# Mutating a minibinder against Arabidopsis cysteine-rich repeat secretory protein 20

The target is the Gnk2-homologous domain of putative cysteine-rich repeat secretory protein 20 from Arabidopsis thaliana.

Target sequence: YNNNFCMSNTKNASGSPLEFKQKMVDFLLNLGLKATSEDNMDKYNQAVMYAMGEERVGTKKLYAMVQCTKDLWLKTCYACLEWIILKESDCCDGKLGGRVFSTSCNYRYELYPF

Starting binder sequence: MEIIKKMAVIATIRNKKGELLSLYGVEIDNVNIPLEAHHKMSPIERIELQHRLAKKAIEKKGLDPKDYKVINAMVDKEEVEEQ

Modelled complex:
């Protein structure tokens, strides 16, 4: 999980950056649960370990994606995502968009579809 | 209609010795995917796209894709053109 790469949108959330971050983190963690659900299998019954979605935050819509590398188990995938969402997100702190890329998993969020 | 013409690839690749190499923002031309089709791609289709483009990124760096495995990837639209 150690070799993180982070890119962030330069615009800060207006108003309450802490509230935006909390909603973004909650959304990403819920996507992590969806990505690692035992129901998230392809037609060959292999784990997909990828989820994307959108959520309304105030008057705007937050779009996000999470994914893990194929060599992870479901539990280790969630642990990787949880780590980068909770511990390695400082680069994206308070920003309206960002990407965190580690060796074993990555996520992205924006206020526009990607 | 908007068409994605270029995408940038971020990837981690592994050689046959197990050594990791990072690709940072390698631009791939002539992608030619309609923007709305890209937005409608399923997770599996997006995984397939990023894998395909990561292999092209390996080639663009002068490396043989047969000598590497794509471990992790993420792609982003770099150029969109209205038609």
């Amino acid at each position: 999980y150690n070799n993180n790469f982070c890119m962030s949108n330069t615009k800060n959330a207006s108003g309450s950056p802490l509230e935006f971050k909390q909603k973004m983190v909650d959304f990403l963690l819920n996507l992590g649960l969806k990505a690692t659900s035992e129901d998230n299998m392809d037609k060959y019954n292999q784990a997909v370990m990828y989820a994307m979605g959108e959520e309304r935050v105030g008057t705007k819509k937050l779009y996000a994606m999470v994914q893990c590398t194929k060599d992870l188990w479901l539990k280790t995938c969630y642990a990787c995502l949880e780590w980068i969402i909770l511990k390695e997100s400082d680069c994206c702190d308070g920003k309206l968009g960002g990407r965190v890329f580690s060796t074993s998993c990555n996520y992205r969020y924006e206020l526009y579809p990607f | 209609m908007e068409i994605i013409k270029k995408m940038a690839v971020i990837a981690t690749i592994r050689n046959k010795k197990g050594e990791l190499l990072s690709l940072y923002g390698v631009e791939i031309d002539n992608v030619n995917i309609p923007l709305e089709a890209h937005h409608k791609m399923s997770p599996i289709e997006r995984i397939e796209l990023q894998h395909r483009l990561a292999k092209k990124a390996i080639e663009k760096k002068g490396l043989d894709p047969k000598d590497y495995k794509v471990i992790n990837a993420m792609v982003d639209k770099e150029e969109v053109e209205e038609q």

All structures and binding effects described here are computed rather than measured.

## The binder's first two strands and helix 2

Trial 1 applies Ile10Trp + Arg46Ile to the starting binder, our initial template. Ile10, on strand 1, rests against target Phe5 and Phe101. Arg46, on helix 2, lies against target Tyr50 and Met52 and hydrogen-bonds to the backbone of target Phe114.

The calculation strongly disfavors the pair, and no reliable binding mode emerges. Tryptophan may be too bulky, and an isoleucine side chain cannot donate a hydrogen bond, but this trial cannot separate those effects.

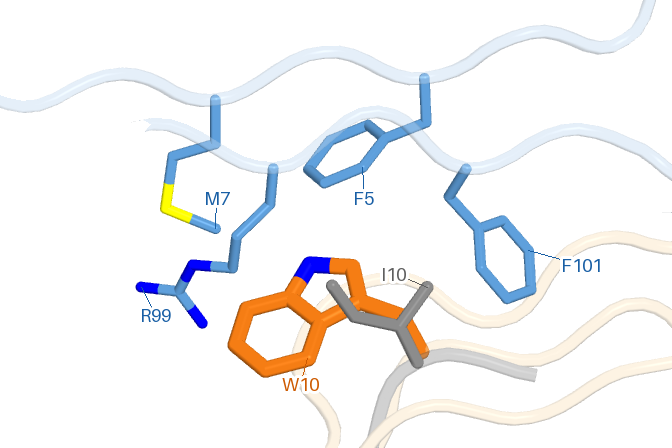
Binder Ile10Trp, with the old side chain in gray, the new one in orange, and target Phe5, Met7, Arg99 and Phe101 in blue. The close-ups each come from a single predicted structure, whose polar contacts are dashed; a bond that most other predictions lack is treated as absent in the text.

Trial 2 is Arg46Val + Ala73Val. Besides the same arginine, it changes Ala73 on binder strand 4, whose backbone hydrogen-bonds to target Gln67 and Asn106.

This combination is heavily disfavored, and the model cannot place the binder with confidence. Valine lacks arginine's reach at position 46, while at 73 its branching might crowd a close backbone approach. Either could be responsible.

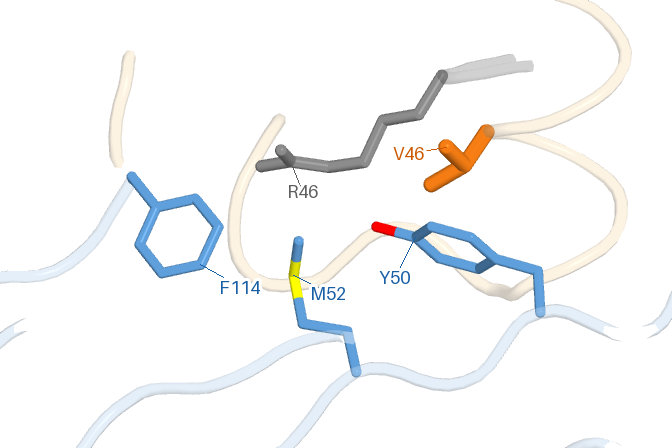
Binder Arg46Val beside target Tyr50, Met52 and Phe114.

Trial 3 makes Tyr24Gly + Lys55Leu. Tyr24, on binder strand 2, leans on target Phe5, whereas Lys55 on helix 2 has no persistent contact with the target.

The pair is favored by the calculation and becomes the template. Neither new residue holds a target contact, so the contacts do not explain the gain, and neither mutation can be credited alone. The tyrosine's contact with target Phe5 is evidently dispensable in this setting.

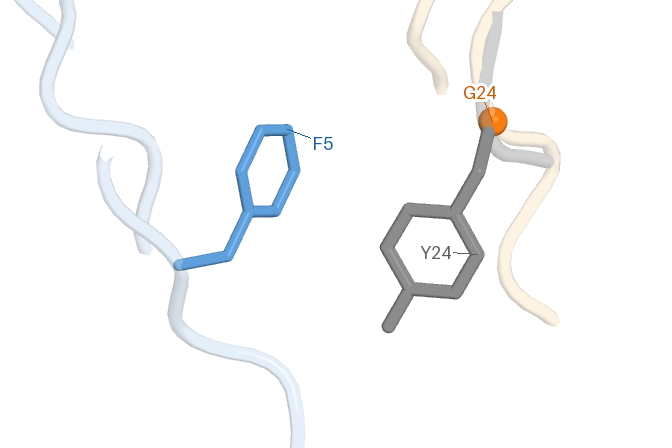
Binder Tyr24Gly next to target Phe5.

Trial 4, Ile28Val, trims a strand 2 residue that does not steadily touch the target.

The calculation favors it, so Val28 joins the template. The valine also stays clear of the target, but binder His39 now meets target Phe114, and binder Pro43 meets target Met52. A small repacking within the binder may let its helices settle closer to that surface.

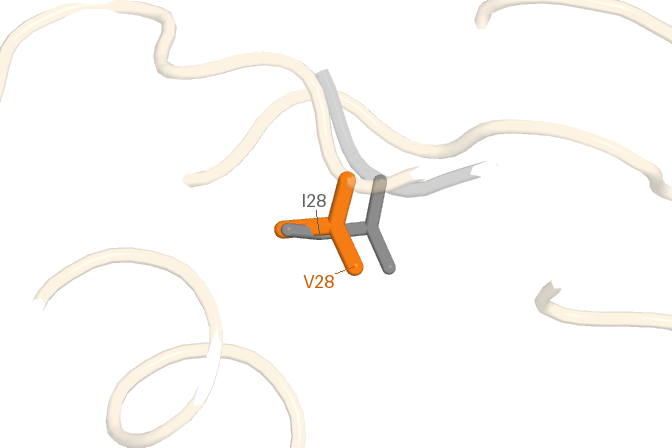
Binder Ile28Val, with no target residue near enough to draw.

Trial 5 combines Leu20Ile + Arg46Met. Leu20, on binder strand 2, only grazes target Thr103, while Arg46 has its contacts with target Tyr50, Met52 and Phe114.

The result is strongly disfavored. Binder Ile20 has no lasting contact, and Met46 keeps only target Tyr50. Binder His39 also loses target Phe114, and binder Met74 loses target Met65. Methionine can mimic arginine's greasy stem but not its polar tip, a plausible cause, although Leu20Ile may contribute.

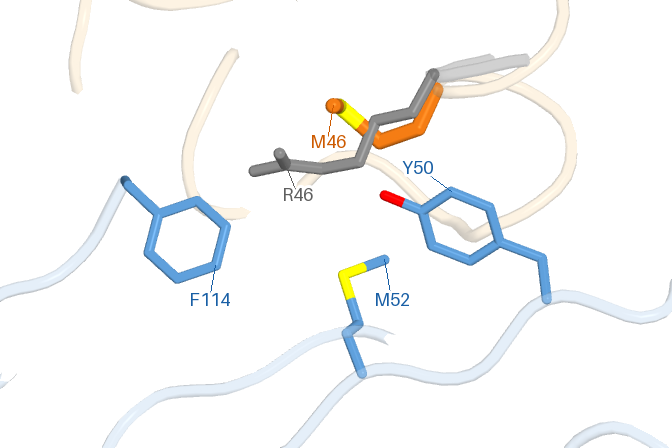
Binder Arg46Met with target Tyr50, Met52 and Phe114.

## The helical face and the neighboring sheet

Trial 6 tests Ile44Val on helix 2, where the binder's isoleucine touches target Asp42 and Val48.

The calculation is essentially indifferent, and the template keeps Ile44. Valine retains target Val48 but no longer reaches Asp42, and binder Pro43 slips off target Met52. Those lost contacts seem to matter little, and a smaller aliphatic side chain appears sufficient here.

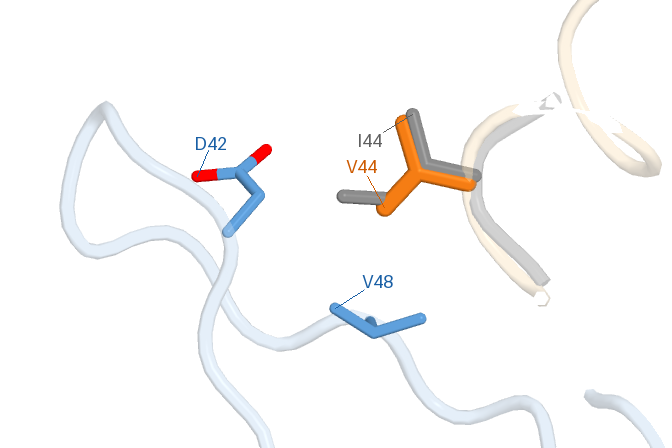
Binder Ile44Val alongside target Asp42 and Val48.

Trial 7 brings in Gln50Tyr + Met74Asn. Gln50, on binder helix 2, hydrogen-bonds to target Gln67. Met74, on strand 4, nestles among target Met65, Arg99, Phe101 and Asn106.

The calculation disfavors this by a wide margin and finds no dependable arrangement of the complex. A large ring may not fit the glutamine's polar site, and a short amide would poorly replace methionine's nonpolar bulk. Their separate costs are unknown.

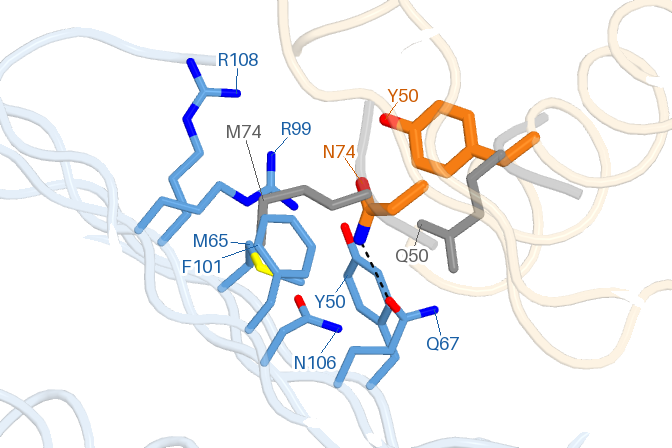
Binder Gln50Tyr + Met74Asn among target residues including Tyr50, Met65, Gln67, Arg99, Phe101 and Asn106.

Trial 8 moves to binder helix 1 with His38Phe. The histidine makes only glancing contact with target Phe114.

This mutation is disfavored. Phenylalanine likewise just brushes target Phe114, and the neighboring binder His39 loses its contact with that ring. The added hydrophobicity apparently buys no useful packing and may disturb the neighbor.

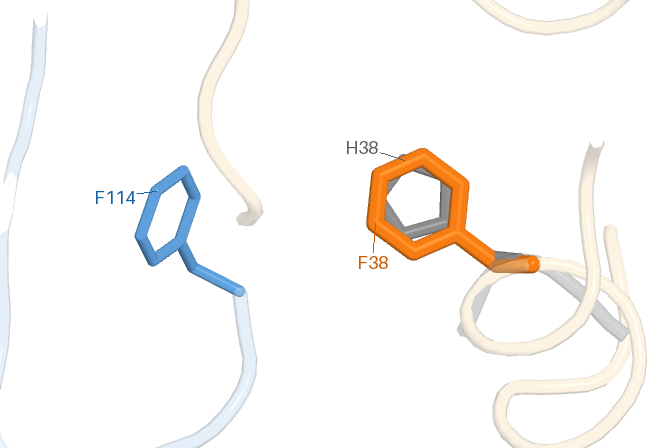
Binder His38Phe near target Phe114.

Trial 9 is Ile10Phe, at the strand 1 position that sits against target Phe5 and Phe101.

The calculation disfavors the swap. The new ring keeps target Phe101 and reaches Met7, but gives up Phe5. An aromatic patch does not necessarily want an aromatic partner, and the compact, branched isoleucine probably matches this one's shape better.

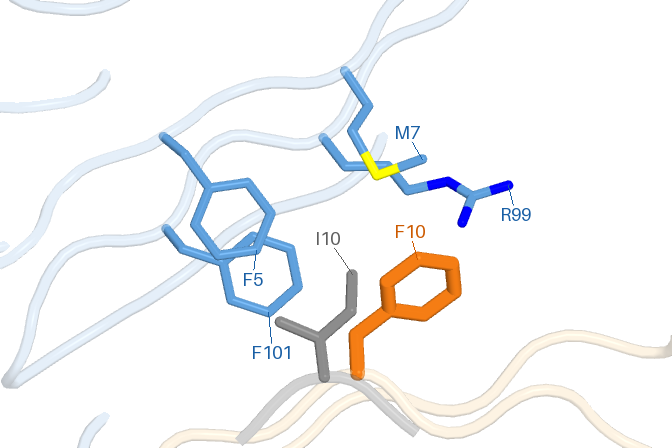
Binder Ile10Phe facing target Phe5, Met7, Arg99 and Phe101.

## Around target Tyr50 and Phe101

Trial 10 takes Arg46Val by itself, replacing the side chain that spans target Tyr50 and Met52 and bonds to the Phe114 backbone.

It is strongly disfavored, with no trustworthy placement of the binder. This mutation is therefore damaging without Ala73Val, so trial 2 says little about position 73. Valine is probably too short to cover the patch, and its side chain offers no hydrogen bond.

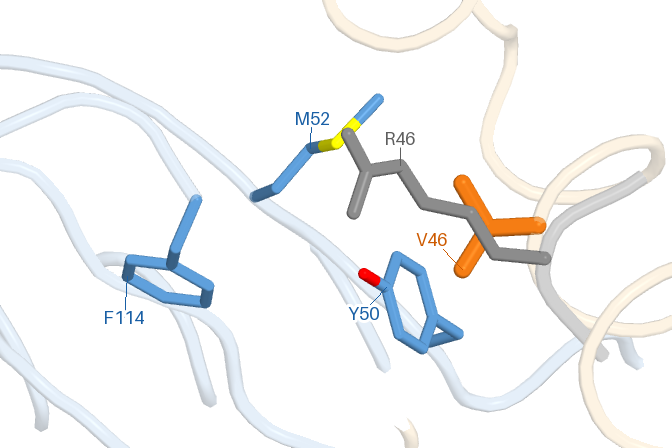
Binder Arg46Val shown with target Tyr50, Met52 and Phe114.

Trial 11, Arg46Tyr, puts a large aromatic residue where the arginine meets target Tyr50, Met52 and Phe114.

Here too the calculation is sharply unfavorable and yields no convincing complex. Size and a hydrogen-bond donor are apparently not enough. A rigid phenol may be unable to follow the path of the flexible arginine.

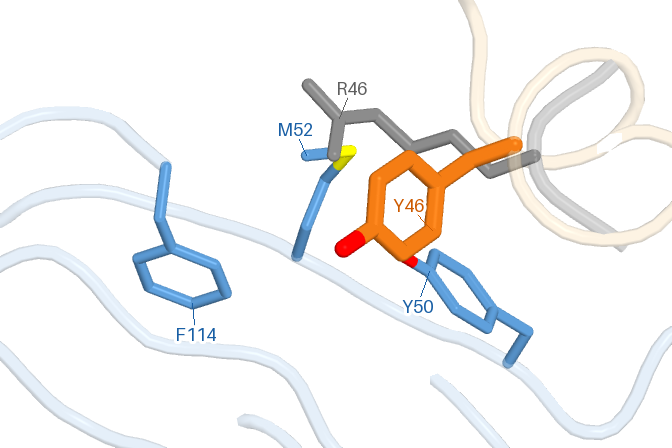
Binder Arg46Tyr by target Tyr50, Met52 and Phe114.

Trial 12 changes the next helix 2 residue with Ile47Arg. The isoleucine lies against target Tyr50.

The mutation is disfavored by the calculation. The arginine hydrogen-bonds to the backbones of target Val48, Met49 and Cys68 and touches target Val48, Tyr50 and Lys70, but it brings its positive charge close to that lysine. Binder His39 and Pro43 also lose target Phe114 and Met52, respectively. Repulsion and the cost of stripping water from a charge may outweigh the added bonds.

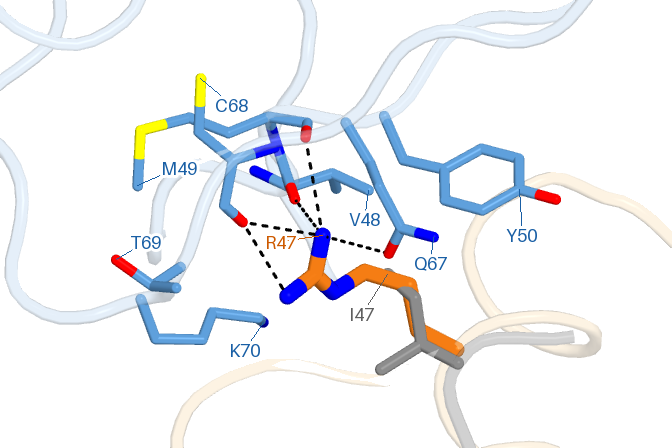
Binder Ile47Arg amid target residues including Val48, Met49, Tyr50, Cys68 and Lys70.

Trial 13 is Ile10Pro, again replacing the binder's partner for target Phe5 and Phe101.

The calculation heavily disfavors it. Proline scarcely reaches target Phe101, binder Ala73 loses its backbone hydrogen bonds to target Gln67 and Asn106, and binder Met74 leaves target Met65. Proline lacks a backbone NH and fits poorly within a strand, so a distortion may spread through the binder's sheet to strand 4.

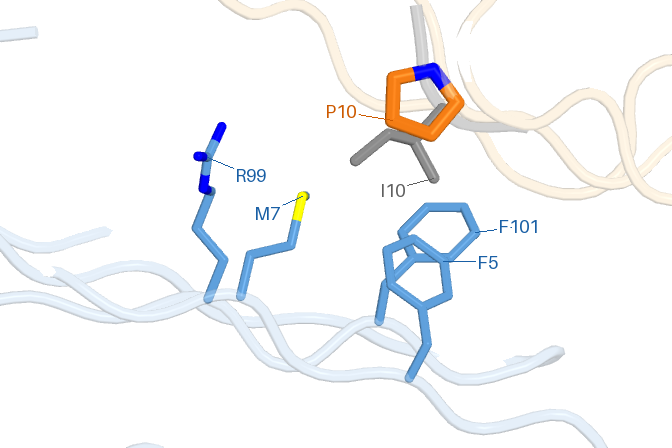
Binder Ile10Pro opposite target Phe5, Met7, Arg99 and Phe101.

Trial 14, Met74Trp, enlarges the binder residue seated among target Met65, Arg99, Phe101 and Asn106.

It is disfavored by a large margin. Tryptophan keeps target Arg99 and Phe101 and adds Arg108, but drops Met65 and Asn106. Nearby, binder Ile10 loses target Phe5, and binder Asn72 loses its contact with target Phe101 and its hydrogen bond to Asn106. The bulky indole likely wedges the surfaces apart.

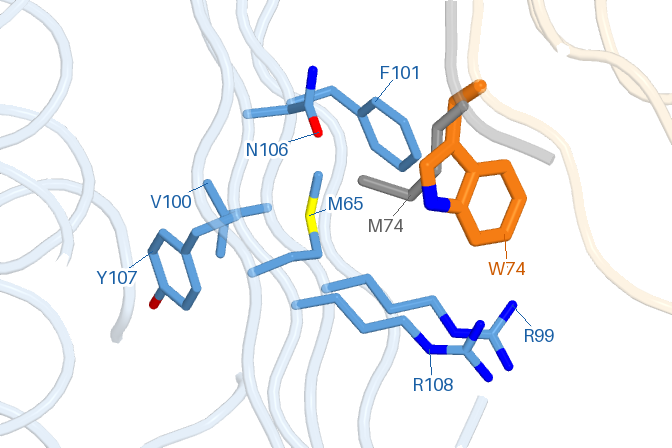
Binder Met74Trp with target residues including Met65, Arg99, Phe101, Asn106 and Arg108.

Trial 15 introduces Arg46His, exchanging the arginine that engages target Tyr50, Met52 and Phe114 for a small polar ring.

The calculation disfavors it, though less severely than the other replacements so far at this position. Histidine still touches target Tyr50 and Met52, which may soften the loss, but it misses the Phe114 hydrogen bond. Binder His39 also loses target Phe114, and binder Ile44 loses target Asp42.

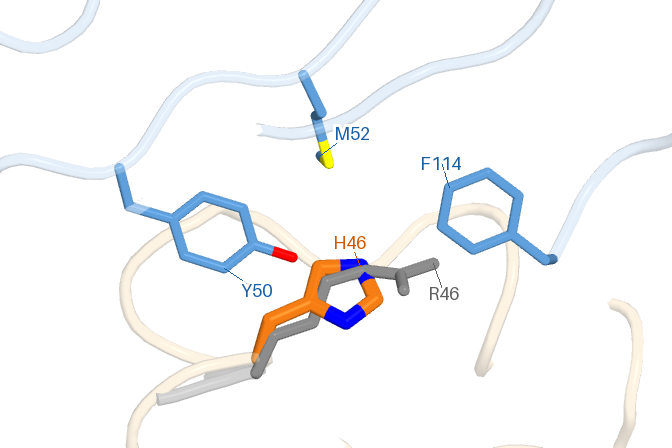
Binder Arg46His next to target Tyr50, Met52 and Phe114.

Trial 16, Arg46Asn, offers a short amide to the same target Tyr50, Met52 and Phe114 patch.

This is strongly disfavored. Asparagine touches and hydrogen-bonds to target Tyr50 but reaches neither Met52 nor Phe114, and binder Met74 loses target Met65. Taken together, the substitutions suggest that position 46 needs both broad packing and a donor that extends to the target's Phe114 backbone.

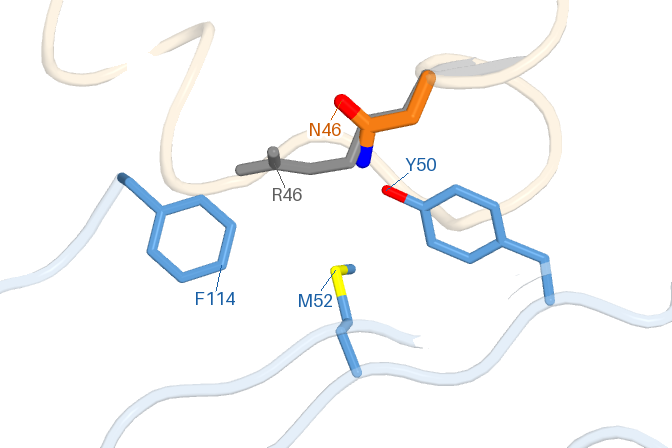
Binder Arg46Asn near target Tyr50, Met52 and Phe114.

## Strand 4 and the target's arginines

Trial 17 makes Val75Ile on binder strand 4, where the valine only skims target Arg108.

The mutation is favored by the calculation and is carried into the template. Binder Ile75 forms a backbone hydrogen bond to target Arg108, binder Asp76 gains one to target Arg99, and binder Glu78 takes over from Asp76 in the salt bridge with target Arg108. Binder Pro43 and Met74 lose target Met52 and Met65, respectively, so those contacts appear expendable. Because an isoleucine side chain cannot hydrogen-bond, it probably helps indirectly by adjusting how the strand lies.

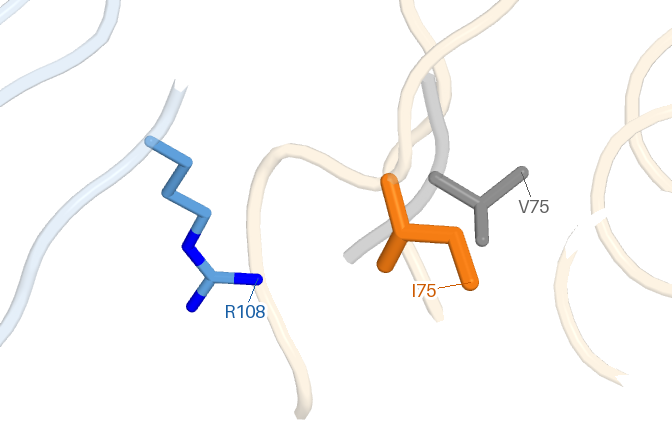
Binder Val75Ile beside target Arg108.

Trial 18 pairs Ile10Phe + Glu78Lys. In the current template, Ile10 touches target Phe5, Met7 and Phe101, and Glu78 forms the salt bridge with target Arg108.

The calculation strongly disfavors the pair. Binder Phe10 retains only target Phe101, and binder Lys78 has no stable contact. Binder Asp76 regains its salt bridge with target Arg108, but the backbone hydrogen bonds gained in trial 17 disappear. Ile10Phe alone cost less on the earlier template, which suggests that the charge reversal adds harm, although Glu78Lys is not tested alone.

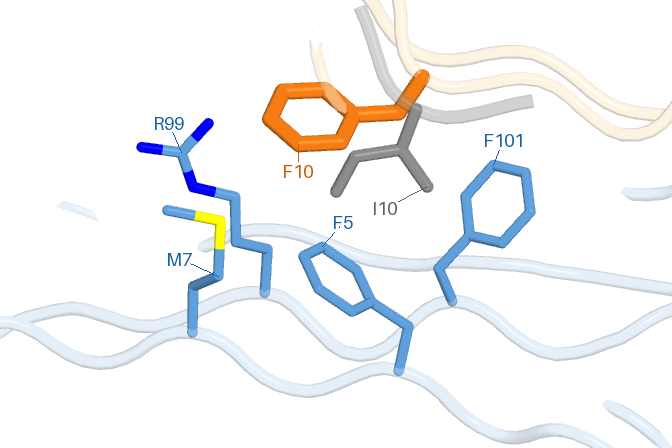
Binder Ile10Phe with target Phe5, Met7, Arg99 and Phe101.

## The whole interface

The best design is the template from trial 17, carrying Tyr24Gly + Ile28Val + Lys55Leu + Val75Ile. The calculation strongly favors it over the starting binder, and its interface is predicted with confidence.

Final binder sequence: MEIIKKMAVIATIRNKKGELLSLGGVEVDNVNIPLEAHHKMSPIERIELQHRLALKAIEKKGLDPKDYKVINAMIDKEEVEEQ

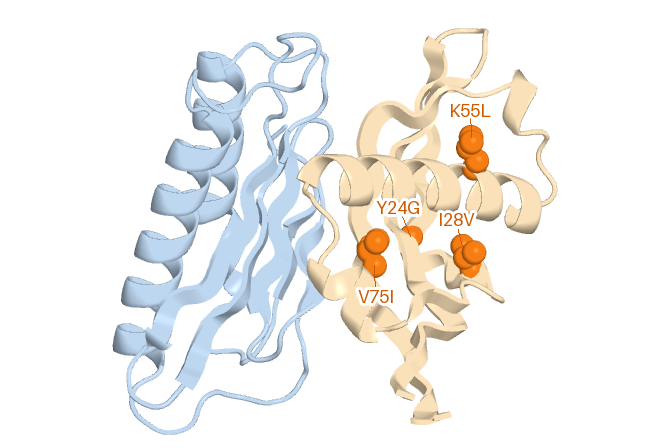
The final complex, with the target in pale blue, the binder in pale orange, and side chains that differ from the start as orange spheres.

On the binder's helical face, the predictions favor arginine at 46, lying across target Tyr50 and Met52 and bonding to the Phe114 backbone. Beside it they prefer isoleucine to arginine at 47 and accept isoleucine or valine at 44. The best design also keeps binder His39 against target Pro113 and Phe114, and binder Gln50 bonded to target Gln67, though neither is mutated alone.

On the binder's sheet, they favor branched, aliphatic Ile10 and flexible, nonpolar Met74 around target Phe101. Strand 4 supplies a polar network, with binder Asn72 and the Ala73 backbone bonding near target Asn106, and the Ile75 backbone and acidic Asp76 and Glu78 engaging target Arg99 and Arg108.

The predictions argue against large rings at binder positions 10 and 74, proline at 10, phenylalanine at 38, any tested replacement of Arg46, and positive charge near target Lys70 or, less certainly, Arg108. The gains in predicted binding come from keeping the central side chains and adjusting residues around them.